Tuning an antibody Fv against ribosomal protein uL24

We began with an antibody Fv that sat across the strands and neighbouring loops of uL24, a protein of the bacterial large ribosomal subunit. Nothing here was measured; every structure and outcome was computed.

The target sequence was: MKTKIKTGDLVKVISGGKDIKGKTGKVLEVLRQGERWRVRVEGLRIVKKHIKPQRNPKHPEGGIIEGAGSIPISNVMLLPEKLGRPVRTGASFTSDGKKQRVARGKNLKAEQV

The starting design was: VH: DVQLQESGPSLVKPSQTLSLTCSVTGDSIRYGYWSWIRKFPGNRLEYMGYVDSDGDAYYNPSLKSRISITRDTSKNQYYLDLNSVTTEDTATYYCANNSGSYWGQGTLVTVSA VL: DIVLTQSPATLSVTPGNSVSLSCRASQSVNIFVHWYQQKSHESPRLLIKYANRRESGIPSRFRGRGRGTRFRLSINSVETEDFGMYFCQQTLMRPYTFGGGTKLEIK

H: and L: mark the binder's heavy and light chains, numbered sequentially rather than by an antibody scheme; unprefixed residues belong to the target. At the start, H:Tyr33 lay against Leu10 and Thr24, H:Asp56 formed a salt bridge with Lys23, and CDR-H3 hydrogen-bonded to Glu81. The light chain covered Thr7 and Gly8, while L:Tyr96 hydrogen-bonded to Lys26 and Glu42.

With the starting design as the baseline, H:Tyr31Val raised predicted affinity. In CDR-H1, valine rested against Leu79 and Gly84 just as tyrosine had, while H:Tyr33 came away from Leu10. A small nonpolar side chain apparently sufficed here, though the contacts did not explain the gain. This design became the running best.

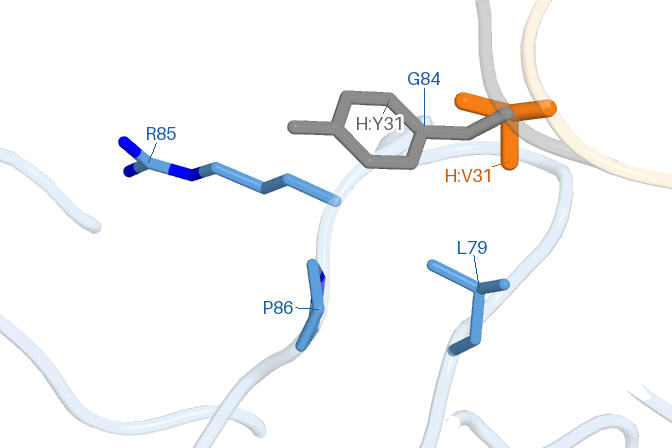
H:Tyr31Val beside Leu79, Gly84, Arg85 and Pro86, with the old side chain gray, the new one orange and target residues blue. In every panel, a dashed line is a polar contact in that particular model; the text follows the consensus of the predictions, so the two can differ.

When L:Met93Tyr went into the binder, predicted affinity fell. Neither side chain at this CDR-L3 position made steady contact with the target, but L:Tyr96 lost its hydrogen bond to Lys26, so the cost may have been indirect. Methionine stayed.

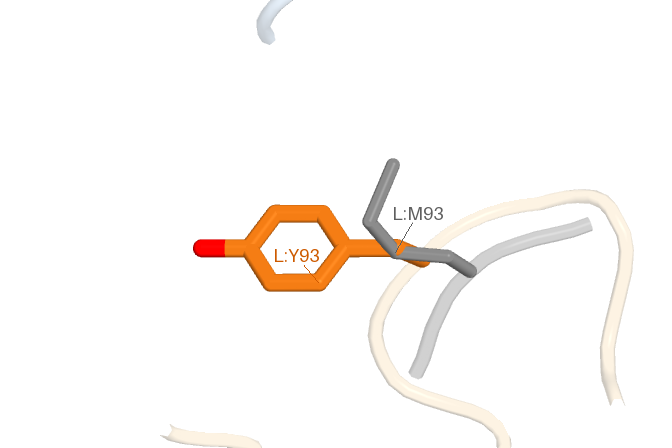
L:Met93Tyr, with no target residue near enough to draw.

For the design combining H:Asp54Ser and L:Phe32Asn, computed affinity increased. In CDR-H2, serine only grazed Lys23, where aspartate had formed a salt bridge. In CDR-L1, the phenylalanine ring had leaned on Thr7, Lys26 and Leu28; asparagine instead hydrogen-bonded to the Leu28 backbone, a natural partner for an amide.

The pose shifted too. H:Gly32 and H:Ser53 gained hydrogen bonds to Thr24, and H:Tyr33 left the Thr24 backbone and settled against Glu42, while H:Val31 lost Gly84 and H:Asn97 lost Glu81. Neither substitution could be credited alone, and both were carried forward.

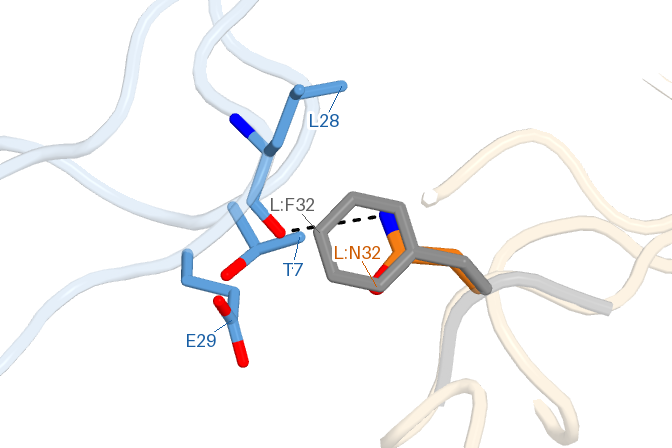
L:Phe32Asn near Thr7, Leu28 and Glu29, with the old binder laid onto the new pose.

With H:Tyr33Leu and H:Tyr50Asp together, predicted engagement with the target faded sharply. H:Tyr33, in CDR-H1, had pressed against Glu42, and H:Tyr50, in CDR-H2, had brushed Glu42 and Gly43. The variant could not be placed reliably, so its contacts were unknown. Removing two rings and adding an acid near a glutamate were both plausible causes, and the pair was dropped.

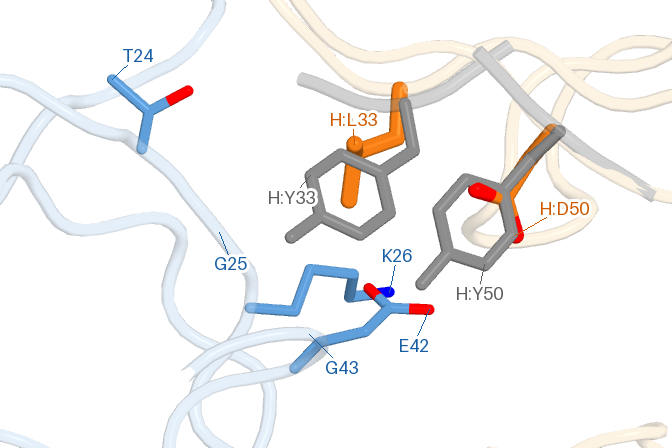
H:Tyr33Leu and H:Tyr50Asp laid onto the earlier pose, near Thr24, Gly25, Lys26, Glu42 and Gly43.

Next came H:Asn98Gln, predicted to bring essentially no change from the running best. This CDR-H3 asparagine had scarcely reached Lys26; the longer glutamine lay against it and hydrogen-bonded to Glu42. However, the newly gained bonds from H:Gly32 and H:Ser53 to Thr24 disappeared, perhaps cancelling the benefit. Asparagine stayed.

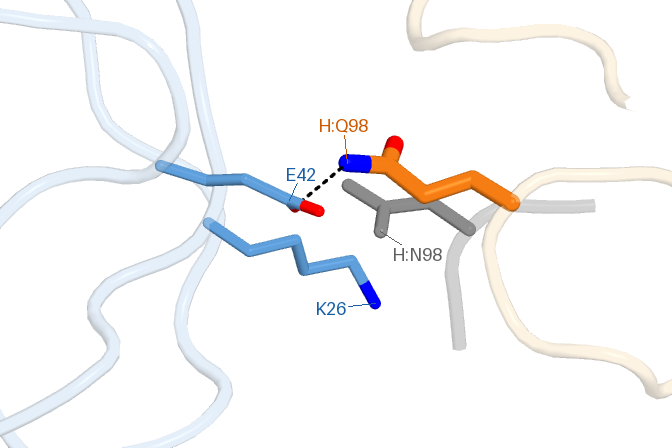
H:Asn98Gln beside Lys26 and Glu42.

Against the running best, H:Tyr58Arg lowered predicted affinity greatly and was discarded. The CDR-H2 tyrosine had only skimmed Glu66, and arginine only skimmed Gly43. Elsewhere, H:Tyr50 gained contact with Glu42, but the same Thr24 bonds were lost and L:Arg94 parted from Ile46. The ring may therefore have mattered by supporting its neighbours.

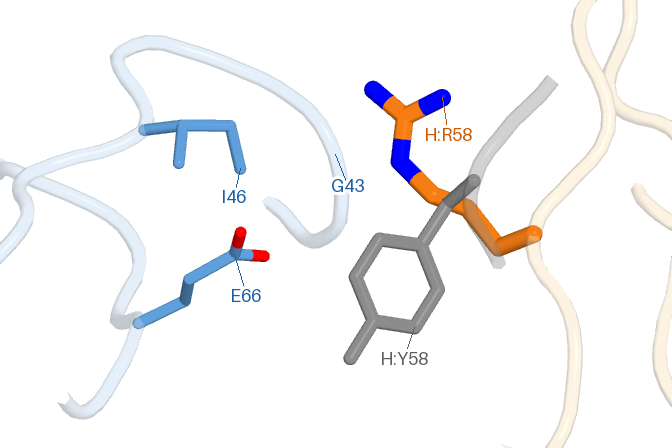
H:Tyr58Arg near Gly43, Ile46 and Glu66.

When L:Met93Tyr went into the current running best, predicted affinity rose. Since the pose had shifted, methionine now lay along Ile65, Glu66 and Gly67. Tyrosine covered Ile65 and Gly67, and its flat ring plausibly suited the backbone that glycine leaves exposed. The same substitution had hurt when this position had no steady partner, which suggested that its value depended on the pose. It was carried forward.

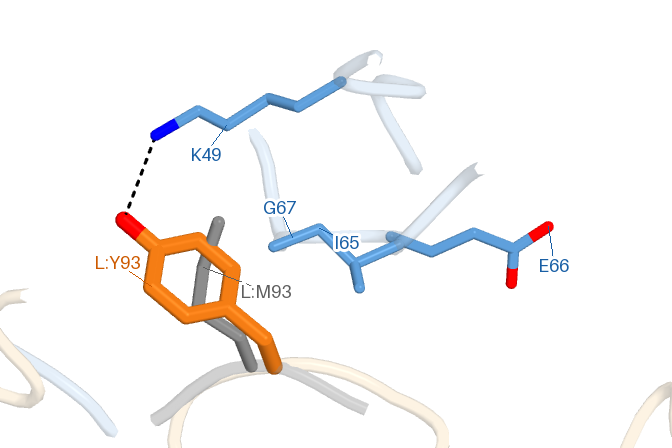
L:Met93Tyr beside Lys49, Ile65, Glu66 and Gly67.

For the design with H:Ser53Phe and L:Ile31Arg, modelled affinity decreased. In CDR-H2, phenylalanine touched Thr24 but could not replace serine's hydrogen bond. In CDR-L1, isoleucine had rested on Thr7, whereas arginine found no lasting partner. H:Val31 picked up Glu81 and H:Tyr33 picked up Lys26, but H:Asp56 lost Lys23, and H:Asn98 lost a hydrogen bond it had by then formed to Glu42. Either substitution could have been responsible, and neither was kept.

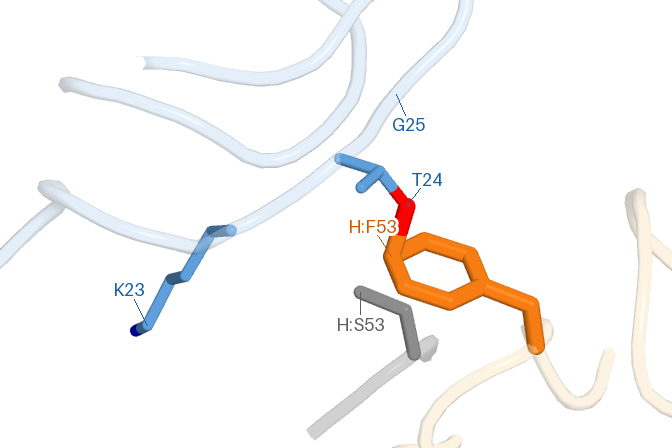
H:Ser53Phe beside Lys23, Thr24 and Gly25.

With H:Tyr33Glu and H:Asn98Ser, expected engagement dropped steeply. Tyrosine had covered Gly25 and Glu42 and hydrogen-bonded to the Glu42 backbone, while asparagine had also bonded to that glutamate. Neither replacement held a steady contact, and the binder adopted a different pose. Losing this grip on Glu42, possibly with repulsion between acids, was a likely cause. The running best stood.

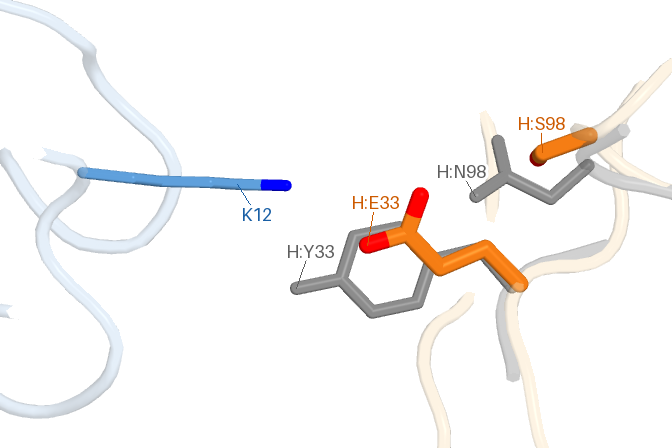
H:Tyr33Glu and H:Asn98Ser near Lys12, with the old binder laid onto the new pose.

Then came H:Tyr33Arg with H:Ser54Trp, a large predicted regression from the running best. The ring on Gly25 and Glu42 was gone, and a bulky indole replaced a serine at the fringe of Lys23. No trustworthy pose emerged, and the design was set aside. Every design replacing H:Tyr33 had fared badly, which pointed to that tyrosine, although each carried a second substitution.

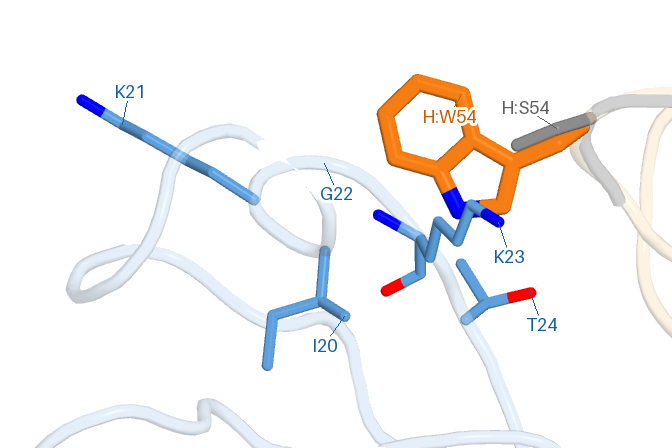
H:Ser54Trp laid onto the earlier pose, near Ile20, Lys21, Gly22, Lys23 and Thr24.

Relative to the running best, L:Arg94Lys lowered computed affinity. In CDR-L3, lysine preserved the packing, salt bridge and backbone-to-backbone hydrogen bond with Glu66, but lost arginine's contact with Ile46. The bridge from H:Asp56 to Lys23 also went. Positive charge alone seemed insufficient, and arginine stayed.

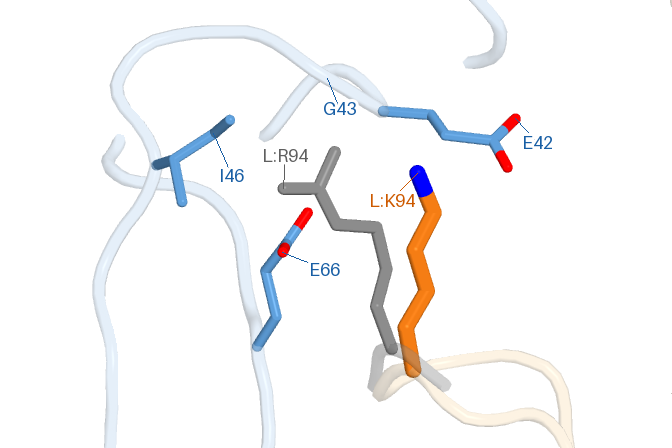
L:Arg94Lys among Glu42, Gly43, Ile46 and Glu66.

When L:Leu92Arg was introduced, predicted affinity fell a long way. This CDR-L3 leucine had rested against Glu29. Arginine formed a salt bridge there, but also brought its charge close to Arg40. Although H:Asp52 gained a bridge to Lys23 and L:Tyr93 reached Glu66, H:Tyr33 lost Gly25 and H:Asn98 lost Glu42. Repulsion and those losses probably outweighed the gains, and leucine was retained.

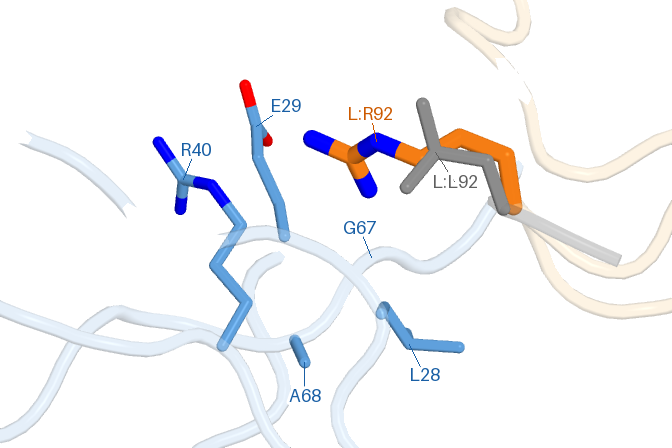
L:Leu92Arg near Leu28, Glu29, Arg40, Gly67 and Ala68.

The L:Gln27Leu design's predicted affinity was roughly maintained. In CDR-L1, glutamine had only brushed Lys49, Ile51 and Ile65, and leucine brushed the two isoleucines, while L:Tyr93 added contact with Glu66. The position seemed too peripheral to reward a nonpolar side chain, and glutamine stayed.

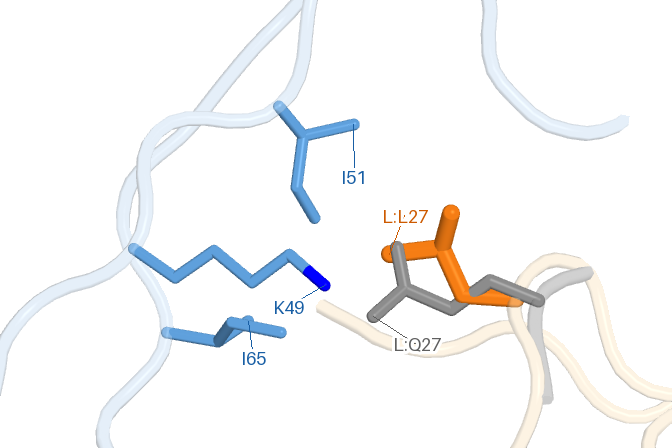
L:Gln27Leu near Lys49, Ile51 and Ile65.

With H:Val31Ile, modelled engagement remained about steady. Valine by now made only glancing contact with Leu10 and Leu79, and isoleucine added an equally faint touch on Gly84. Elsewhere, L:Gln27 bonded to Lys49 and L:Tyr93 met Glu66, without evident benefit. The extra carbon apparently found little to bury against, and valine was kept.

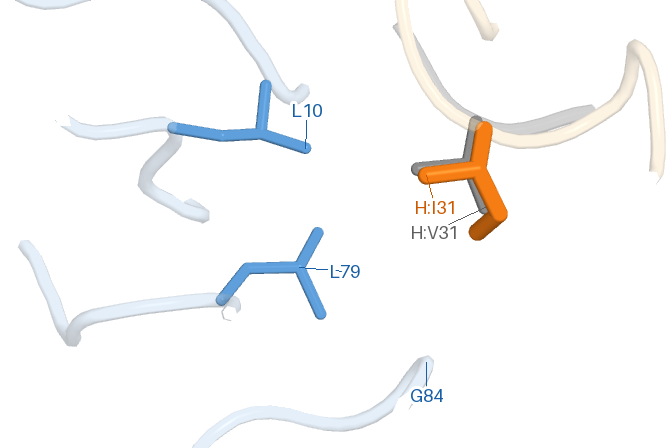
H:Val31Ile near Leu10, Leu79 and Gly84.

For L:Arg94Gln, the prediction was a large step back from the running best. Glutamine kept the backbone hydrogen bond with Glu66 but lost the salt bridge and the packing against Ile46 and Glu66, and the pose shifted. Taken with the milder loss for lysine, this suggested that both arginine's charge and its shape counted. The substitution was rejected.

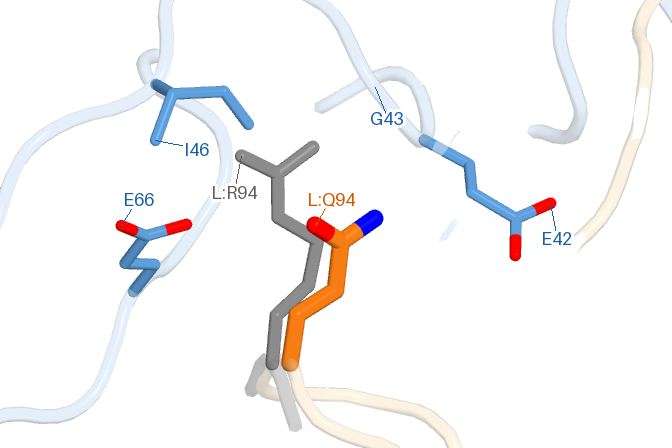
L:Arg94Gln among Glu42, Gly43, Ile46 and Glu66.

The overall best design thus carried H:Tyr31Val, H:Asp54Ser, L:Phe32Asn and L:Met93Tyr. It was predicted to bind far better than the start, with a confidently modelled interface.

Its sequence was: VH: DVQLQESGPSLVKPSQTLSLTCSVTGDSIRVGYWSWIRKFPGNRLEYMGYVDSSGDAYYNPSLKSRISITRDTSKNQYYLDLNSVTTEDTATYYCANNSGSYWGQGTLVTVSA VL: DIVLTQSPATLSVTPGNSVSLSCRASQSVNINVHWYQQKSHESPRLLIKYANRRESGIPSRFRGRGRGTRFRLSINSVETEDFGMYFCQQTLYRPYTFGGGTKLEIK

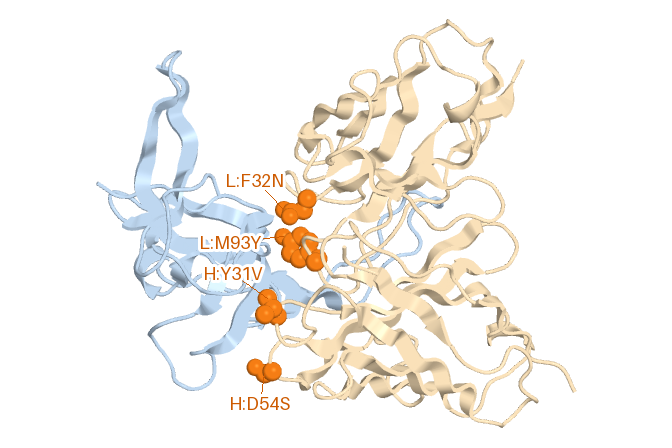
The whole final complex, with the target pale blue, the binder pale orange and side chains that differ from the start as orange spheres.

So what did this target want from a binder? The predictions favored a cluster around Glu42, with the ring of H:Tyr33 lying on it and hydrogen bonds from H:Asn98 and L:Tyr96. They also favored CDR-L3 along Ile65 to Gly67, with L:Arg94 pairing with Glu66 and reaching Ile46, and the aromatic L:Tyr93 once the pose brought it within range. In support, polar H:Ser53 bonded to Thr24, acidic H:Asp56 met Lys23, and the L:Asn32 amide held the Leu28 backbone. Nonpolar L:Ile31 and L:Leu92 rested on Thr7 and Glu29, and compact H:Val31 sufficed at the rim.

The predictions disfavored designs that replaced H:Tyr33, H:Tyr58 or L:Arg94, and a positive charge aimed at Glu29 with Arg40 next door. Extra hydrophobic bulk at the rim brought no predicted gain.